Residue-level determinants of a modelled nanobody interface on an iron–sulfur flavoprotein

The target is an iron–sulfur flavoprotein from Pyrodictiaceae, and the sequence shown may be one domain of it. The binder is a nanobody of 126 residues. Both chains are numbered sequentially as shown, so binder positions do not follow an antibody numbering scheme.

Target sequence: MGSVKVLGVNGSPRKYGNTFKMLWLALRGADDLGAETRLIHLYDYHLEPCMACYSDNLYECHFPKACPLYERGDKFRELAEAVLWADAIVFATPVYWFMASGKLKTFIDRLTALENMIYHTGRSLLDGKVAGVIAAGEEAGAANALSWMLLTLNMMGFHVPAWGAAYYHGRGDVLENEQATLDAYNVGVAVVRLVKALRGEHAGSEPWYRLDVRERVADLVEELRKIAEEEKEKARETRPWLL

Starting binder sequence: QVQLQESGGGLVQAGGSLRLSCAASGGTISINNLAWFRQAPGKAREFAAGIALITDDTDYEDSVKGRFTISRDNAKNTMYLQMNSLKPEDTAVYYCAASSKILPPGEYRPESMDYWGKGTQVTVSS

Computed backbone of the complex, before any changes:
């Protein structure tokens, strides 16, 4: 039994904002349990909206068949390889108009090519995967986006663990919120524990939500402040109009 | 804070072998591809070999294919370039590079890399 493979999916265009920060903490929670972790930023990739080819002909949409959108420079194939690599995926989004970012929604629509394999081979390529979810926004919109993601991912065949969801409601820096950072870290713990449970690995008597890591999370928060400042400085080159 | 440190360069006779190492430290969680580039005197920095950390897929520039082998040690965050059957035209400064993007074969370009090592000199005498 190899290490658990956890993919973080950042649905925010910002690599220094609250969405990224919570996702990073979740990946460190997974890493602290021995998981192999990887991170992708959806806004780094050209990703076309789905053309609904399966509605006209189910056999036009399957993986690894080349999607016609690839000829337009679409990068879904690369992102799909990351999904296939993962045992668990933590999806993180900013709250844009009470919902996920358009980029994350587009990515989820494009995962249809993987899920649709149930009709081609009898088994979805998402079958057996675990999902965790994170939403960061100012008000009740984070809870709304989170609820939508939980429903959607469950209906796509992902297993969703208890405490596999975290949100932040606030205008400030999430790193000032001890509970939100602890919750984010614990999303990573929860998804790793569920993957292990599905493999028949004994989790022991350890709780699925860890309160005993407050000092660890505080240390990680201090590390993350530096990382976020570095990413913000890099944004001067790619988003100079904001700085 | 990702830092890349090359080692293993030096002087070797044609037909000989060298193994380059690149140790990565810092915020490596965001790295998805690693690569070796080289810069011969008076030339632009050029792709030599790359590896995707998600798939372990490798890619090689045509002139080194079959002679160079890229590999990695996950436990040590270290990438290697085994260079066999070395030729005088392989003389260059070799740079370790890393990208936060997932790069398919044919897309390893200097502008696609986010982090660079300082380079290590490889000199192949005739």

Every structure described here is computed rather than measured, and each statement about binding is likewise a computational prediction, not an experimental result.

The site combines a target strand (Glu36 to His41), a helix bearing Lys75, Glu78, Glu81, Ala82 and Trp85, and nearby loop residues Lys15 and Tyr45. It is rich in charge but has nonpolar patches at Ile40, Ala82 and Trp85. In the starting model, the binder's CDR1 lies along the strand: Ile29 packs against Leu27 and Thr37, and the Asn32 side chain hydrogen-bonds to the backbone of Leu39. CDR2 meets the helix, with Ile54 against Ala82 and Trp85 and Thr55 against Glu81. CDR3 brings Lys101 to Asp44, Ile102 to Ile40 and Glu78, Glu107 into a salt bridge with Lys75, and Tyr115 into a hydrogen bond with Lys234. This starting binder is the first reference. Each mutant below is compared with the reference current at that point.

1. I29F/N32Y/S100R/M113F may render the binder, by prediction, far less potent at binding the target than the reference, which is retained. In the reference, Ile29 and Asn32 of CDR1 contact the target strand, Ser100 of CDR3 only grazes Lys15 and its neighbours, and Met113 has no steady contact. The mutant has no reliable modelled placement, so its new contacts cannot be read. One plausible factor is the bulk of Tyr32, which replaces a compact side chain hydrogen-bonded to the Leu39 backbone, but the four replacements are not separated.

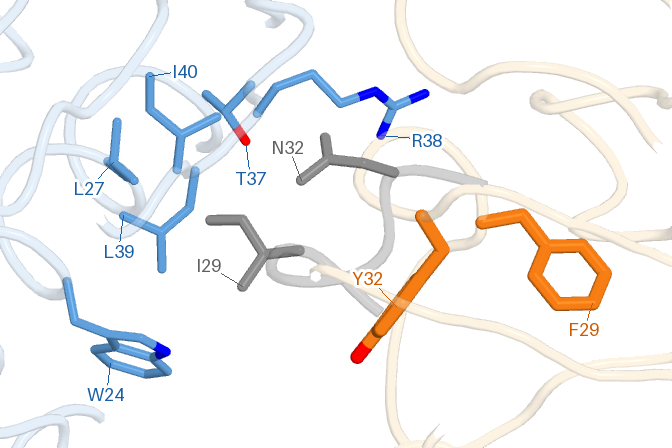
Close-up of I29F and N32Y laid onto the reference pose, with old side chains gray, new ones orange, and target residues Trp24, Leu27, Thr37, Arg38, Leu39 and Ile40 blue. Only one of the repeated predictions is pictured each time, with dashes for its possible hydrogen bonds; the text counts only contacts that most of the models share.

2. Against the target, the I29L/N32L/S100D/K101Y form is predicted to perform far worse than the reference, which stays in place. The replacements again span the CDR1 residues on the strand and the start of CDR3, where Lys101 packs against Asp44. Here too the modelled complex is too uncertain to give contacts for the new side chains. Leu32 cannot make the hydrogen bond that Asn32 offers the Leu39 backbone, which probably contributes, although the other three replacements may share the blame.

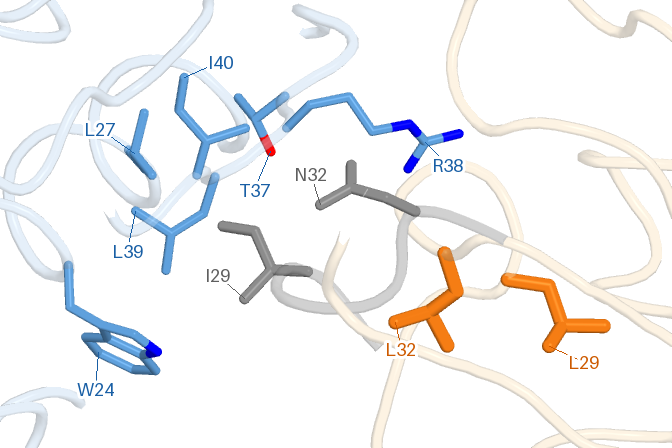
Close-up of I29L and N32L laid onto the reference pose, with target residues Trp24, Leu27, Thr37, Arg38, Leu39 and Ile40.

3. Introducing I29L/N33S/K101F/M113F is predicted to lower binding to the target, and the reference does not change. Leu29 actually touches more of the target than Ile29 does, reaching Trp24, Arg38 and Leu39 as well as Leu27 and Thr37. Phe101 keeps the packing against Asp44, while positions 33 and 113 lack steady target contacts both before and after. The contacts therefore do not explain the loss, and they show that a longer contact list need not mean a better predicted binder.

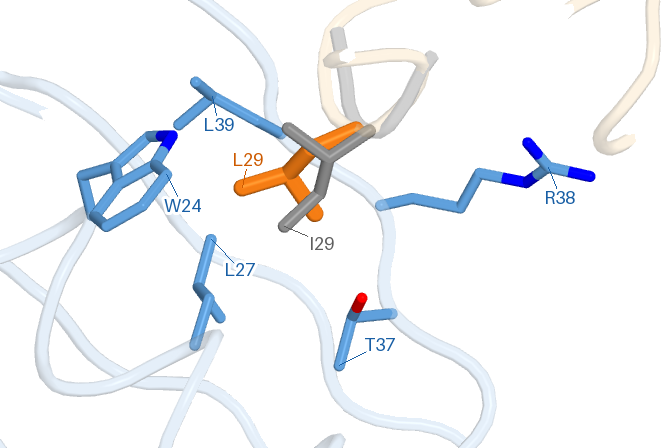
Close-up of I29L, with target residues Trp24, Leu27, Thr37, Arg38 and Leu39.

4. T55H/P104H may render the binder less potent at binding the target than the reference, according to the prediction, and is not carried forward. His55 in CDR2 still packs against Glu81, as Thr55 does. In CDR3, Pro104 packs against Glu78, whereas His104 also reaches Arg77 and hydrogen-bonds to Glu81. The backbone of Ile54 gains a hydrogen bond to Trp85, while Lys101 loses its packing against Asp44. Nothing in this exchange clearly accounts for the poorer result.

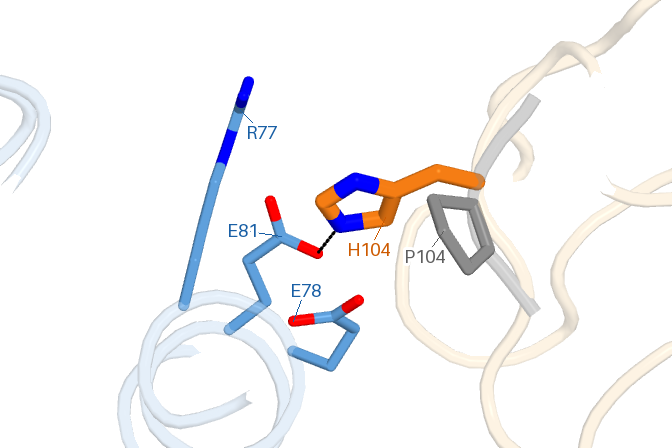
Close-up of P104H, with target residues Arg77, Glu78 and Glu81.

5. Against the target, the I29Y/I102E/E107M/Y115Q form is predicted to perform far worse than the reference, which is kept. In the reference, Ile102 packs against Ile40 and Glu78, Glu107 pairs with Lys75, and Tyr115 hydrogen-bonds to Lys234. No dependable placement of the mutant emerges, so the fate of these contacts is unknown. Placing acidic Glu102 where a nonpolar side chain lies against Glu78 probably invites repulsion, but the effect of Tyr29 and the other replacements cannot be judged from this combination.

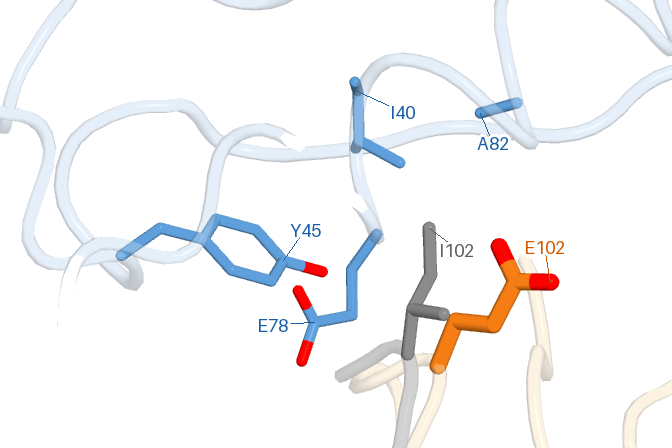
Close-up of I102E laid onto the reference pose, with target residues Ile40, Tyr45, Glu78 and Ala82.

6. Introducing A52R is predicted to raise binding to the target, and this mutant becomes the new reference. Ala52, in CDR2, has no steady target contact, whereas Arg52 forms a salt bridge with Glu81 on the target helix. Ile54 also comes to pack against Glu81, while Glu107 loses its salt bridge with Lys75. As A52R is the only replacement, the gain belongs to it, most likely because a basic side chain suits this acidic spot.

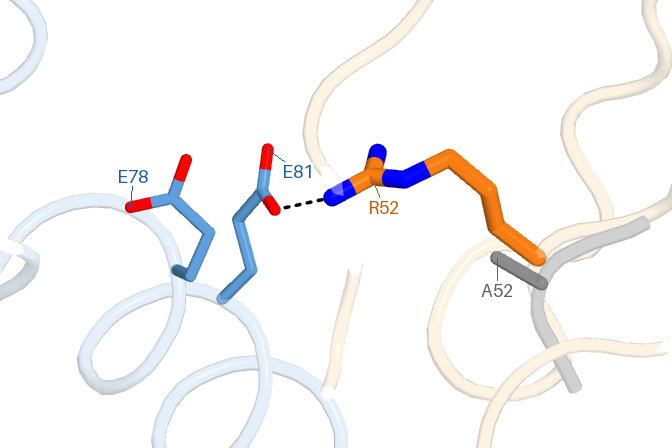
Close-up of A52R, with target residues Glu78 and Glu81.

7. I29F/R52S/K101P/L103V may render the binder, as modelled, far less potent at binding the target than the reference, which remains the Arg52 form. Ile29 now pairs backbone to backbone with Leu39 as well as packing against Leu27 and Thr37, and Leu103 makes only a marginal contact with Glu78. The mutant's own contacts cannot be assigned with confidence. Ser52 is uncharged and cannot form the salt bridge with Glu81, a likely contributor, though not one isolated here.

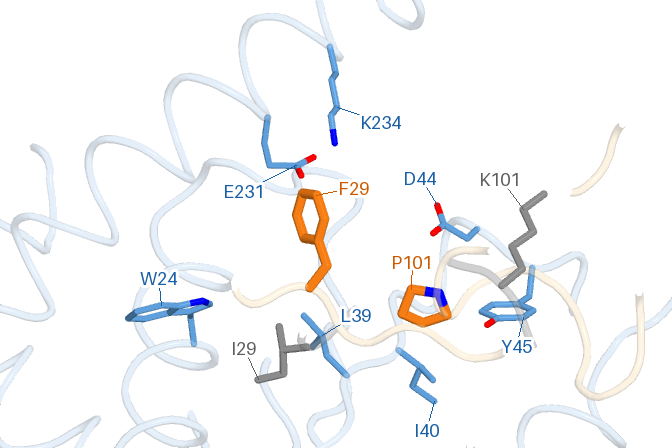
Close-up of I29F and K101P laid onto the reference pose, with target residues Trp24, Leu39, Ile40, Asp44, Tyr45, Glu231 and Lys234.

8. Against the target, the I31V/I54T form is predicted to perform worse than the reference, which is unchanged. Position 31, in CDR1, has only a marginal contact with Arg38 with either side chain. In CDR2, Ile54 packs against Arg38, Glu81, Ala82 and Trp85, but Thr54 keeps only Ala82 and Trp85. Asn74 gains packing against Glu36. The smaller, more polar threonine probably suits the nonpolar surface around Trp85 less well, although the pair is tested together.

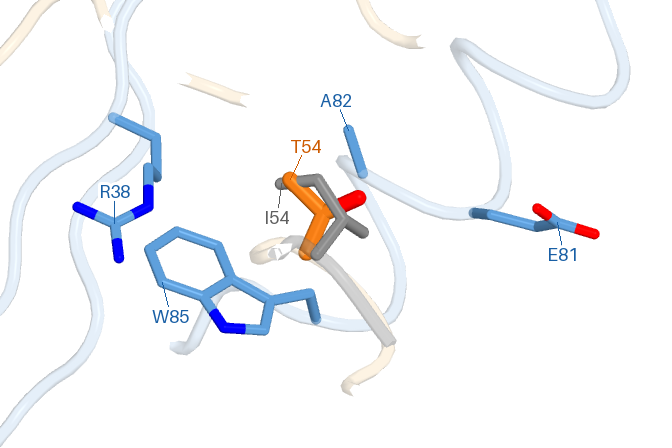
Close-up of I54T, with target residues Arg38, Glu81, Ala82 and Trp85.

9. Introducing N32S/S100T is predicted to lower binding to the target, so the reference stands. Asn32 hydrogen-bonds through its side chain to the Leu39 backbone, and Ser32 has no steady target contact. Thr100, like Ser100, only skims the target, near Asp44 and Tyr45. The shorter serine probably fails to reach the strand, making the lost hydrogen bond the likeliest reason for the decline.

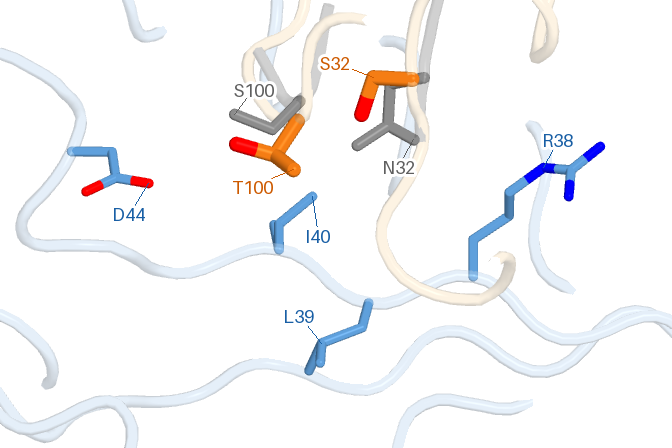
Close-up of N32S and S100T, with target residues Arg38, Leu39, Ile40 and Asp44.

10. I29Y/S100Q may render the binder more potent at binding the target than the reference, by prediction, and is carried forward as the new reference. Tyr29 packs against Trp24, Arg28 and Leu39, hydrogen-bonds to Trp24, and keeps the backbone pairing with Leu39. Gln100 hydrogen-bonds to Lys15, which Ser100 does not. Lys101 gains packing against Tyr45, and Glu107 regains its salt bridge with Lys75, while Ile54 gives up Arg38. Tyrosine's aromatic and polar character plausibly suits the Trp24 region, but the two replacements share the credit.

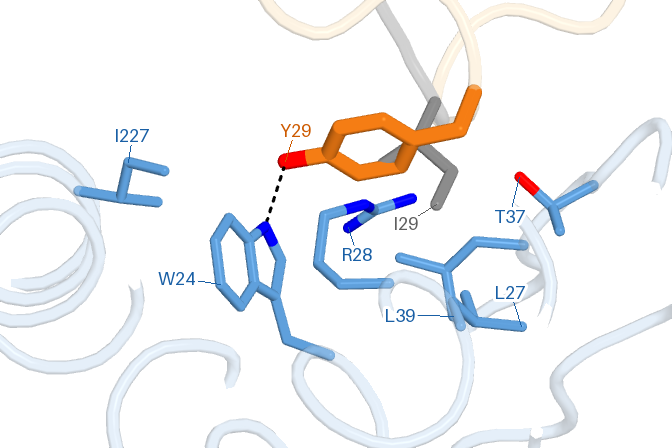
Close-up of I29Y, with target residues Trp24, Leu27, Arg28, Thr37, Leu39 and Ile227.

11. Against the target, the I31V/N33S/I54V/D56G form is predicted to perform better than the reference, and it takes over that role. The listed contacts hardly move. The backbone at position 31 hydrogen-bonds to Arg38 with either residue, and Val54 packs against Glu81, Ala82 and Trp85 just as Ile54 does. Positions 33 and 56 have no steady target contact before or after. The contacts do not explain the gain, and the combination does not show which replacement matters.

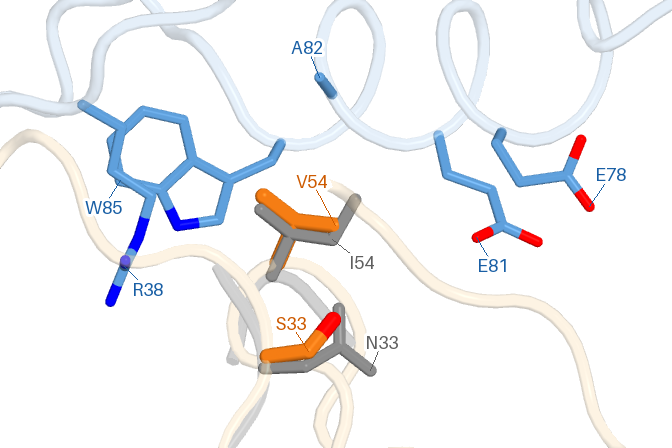
Close-up of I54V and N33S, with target residues Arg38, Glu78, Glu81, Ala82 and Trp85.

12. Introducing Y29T/N32L is predicted to lower binding to the target greatly, and the reference is retained. Thr29 exchanges Tyr29's contacts with Trp24 for hydrogen bonds to Arg28 and Thr37, and keeps the backbone pairing with Leu39. Leu32 packs against Arg38 and Ile40 but loses the hydrogen bond to the Leu39 backbone. The Thr28 backbone gains a hydrogen bond to Arg38, and Pro104 leaves Glu78. Loss of the polar side chain at position 32 is a probable cause, though position 29 changes as well.

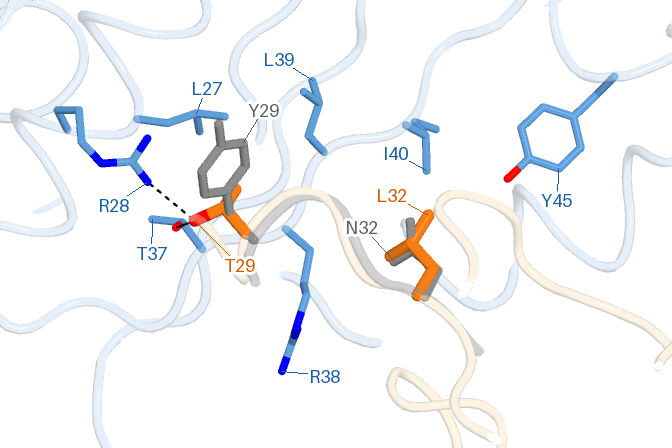
Close-up of Y29T and N32L, with target residues Leu27, Arg28, Thr37, Arg38, Leu39, Ile40 and Tyr45.

13. N32L may render the binder, in the modelled ranking, far less potent at binding the target than the reference, which again stays. This single replacement removes the side-chain hydrogen bond to the Leu39 backbone and substitutes packing against Arg38. As in the preceding mutant, the Thr28 backbone gains a hydrogen bond to Arg38 and Pro104 loses Glu78. The large drop can therefore be assigned to position 32, presumably because nonpolar leucine cannot satisfy the strand's polar backbone.

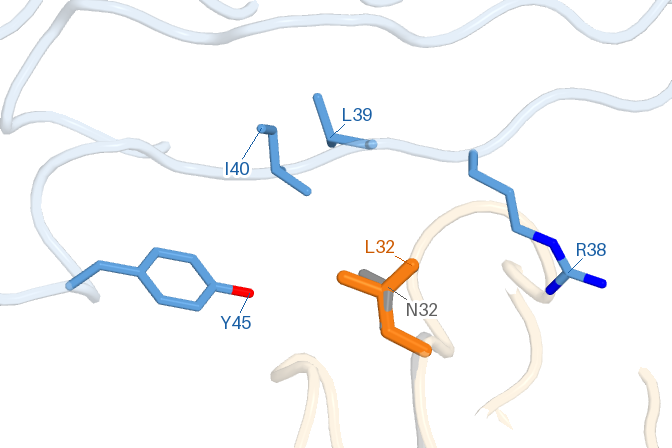
Close-up of N32L, with target residues Arg38, Leu39, Ile40 and Tyr45.

14. Against the target, the Y115I form is predicted to perform about on a par with the reference, which is not replaced. Tyr115, late in CDR3, hydrogen-bonds to Lys234 in the starting model but makes only a marginal contact with it in the current reference. Ile115 has no steady target contact. With so little contact left to lose, a near-neutral result is unsurprising.

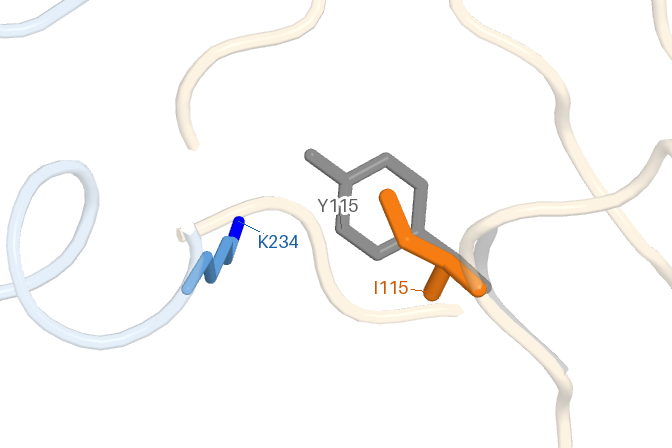
Close-up of Y115I, with target residue Lys234.

15. Introducing V31I/V54I is predicted to leave binding to the target roughly intact, and the reference is kept. The backbone hydrogen bond from position 31 to Arg38 persists. Ile54 retains Ala82 and Trp85, gaining Arg38 and losing Glu81. Valine and isoleucine are similar nonpolar side chains, which probably explains their near equivalence here. The result also hints that the gain seen with I31V/N33S/I54V/D56G depends more on Ser33, Gly56 or both.

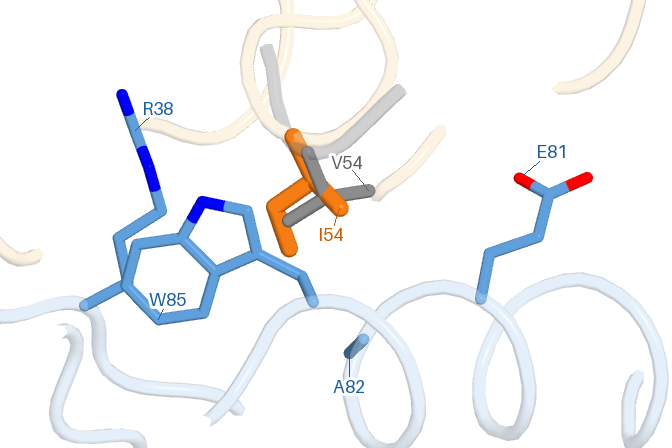
Close-up of V54I, with target residues Arg38, Glu81, Ala82 and Trp85.

16. K101P may render the binder about equally potent at binding the target, by prediction, relative to the reference, which does not change. Lys101, in CDR3, packs against Asp44 and Tyr45, and Pro101 keeps only Tyr45. The contact with Asp44 thus appears dispensable in this setting, despite the opposite charges of lysine and aspartate.

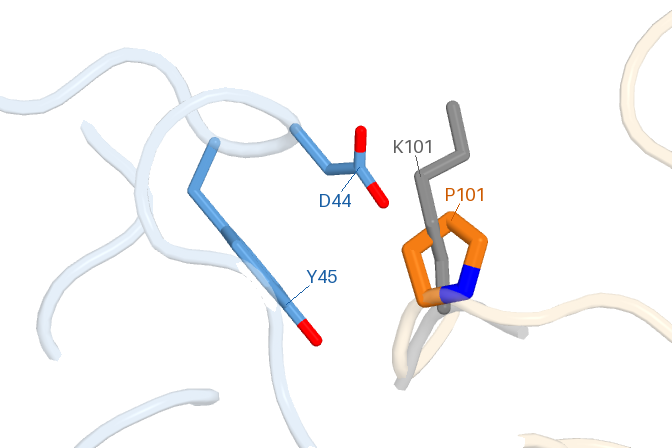
Close-up of K101P, with target residues Asp44 and Tyr45.

17. Against the target, the P104G form is predicted to perform about on a par with the reference, which therefore stands. Pro104 packs against Glu78, while Gly104, with no side chain beyond hydrogen, only brushes Lys75. The packing against Glu78 seems to add little to predicted binding here.

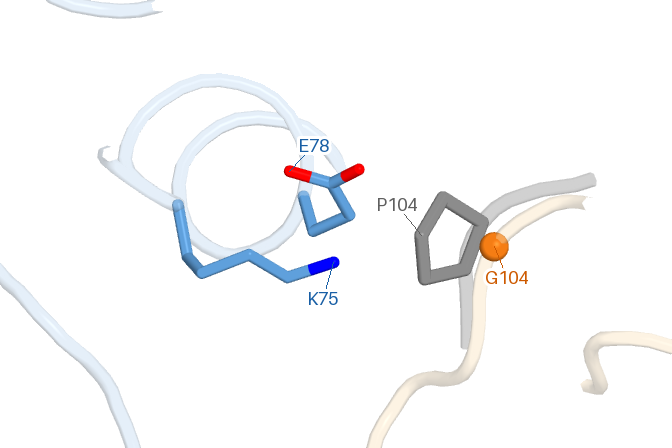
Close-up of P104G, with target residues Lys75 and Glu78.

The best design overall is the reference formed by I31V/N33S/I54V/D56G on top of A52R and I29Y/S100Q. It is predicted to bind far better than the starting binder, and its modelled interface is confident.

Final binder sequence: QVQLQESGGGLVQAGGSLRLSCAASGGTYSVNSLAWFRQAPGKAREFAAGIRLVTGDTDYEDSVKGRFTISRDNAKNTMYLQMNSLKPEDTAVYYCAASQKILPPGEYRPESMDYWGKGTQVTVSS

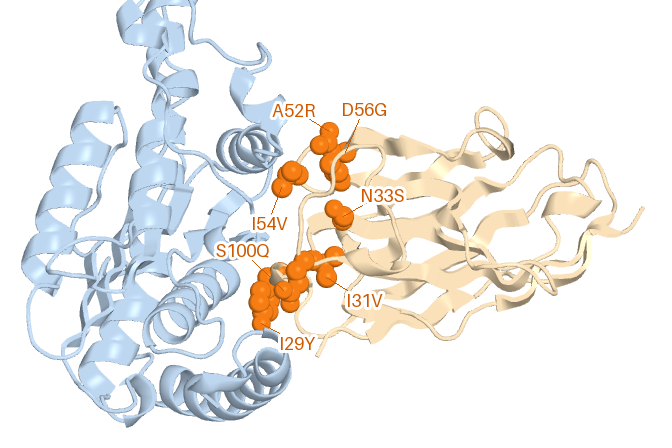
The whole final complex, with the target pale blue, the binder pale orange, and the side chains that differ from the start shown as orange spheres.

What this target wants from a binder, as far as the predictions show, is a polar anchor on its strand and a basic group on its acidic helix. The clearest lesson is at position 32, where asparagine should stay: leucine alone is strongly unfavorable, and the combinations with serine or tyrosine also fare worse. At position 52 the predictions favor arginine, which pairs with Glu81 and improves the ranking by itself.

At position 29 they favor tyrosine beside Trp24, and at position 100 glutamine near Lys15, though these two succeed only as a pair. Phenylalanine and leucine at position 29 appear only in losing combinations, so their own effects remain open. Position 54 calls for a nonpolar side chain against Ala82 and Trp85; valine and isoleucine seem interchangeable, while threonine belongs to a weaker pair. Ser33 and Gly56 may help without touching the target, for reasons the contacts do not reveal.

Positions 101, 104 and 115 tolerate the single replacements tried in the final background, so they offer room for other design needs. An acidic residue at position 102, facing Glu78, is best avoided, although that caution rests on one combined mutant. The salt bridge from Glu107 to Lys75 is a reasonable feature to keep, but A52R improves the prediction even while that bridge is absent.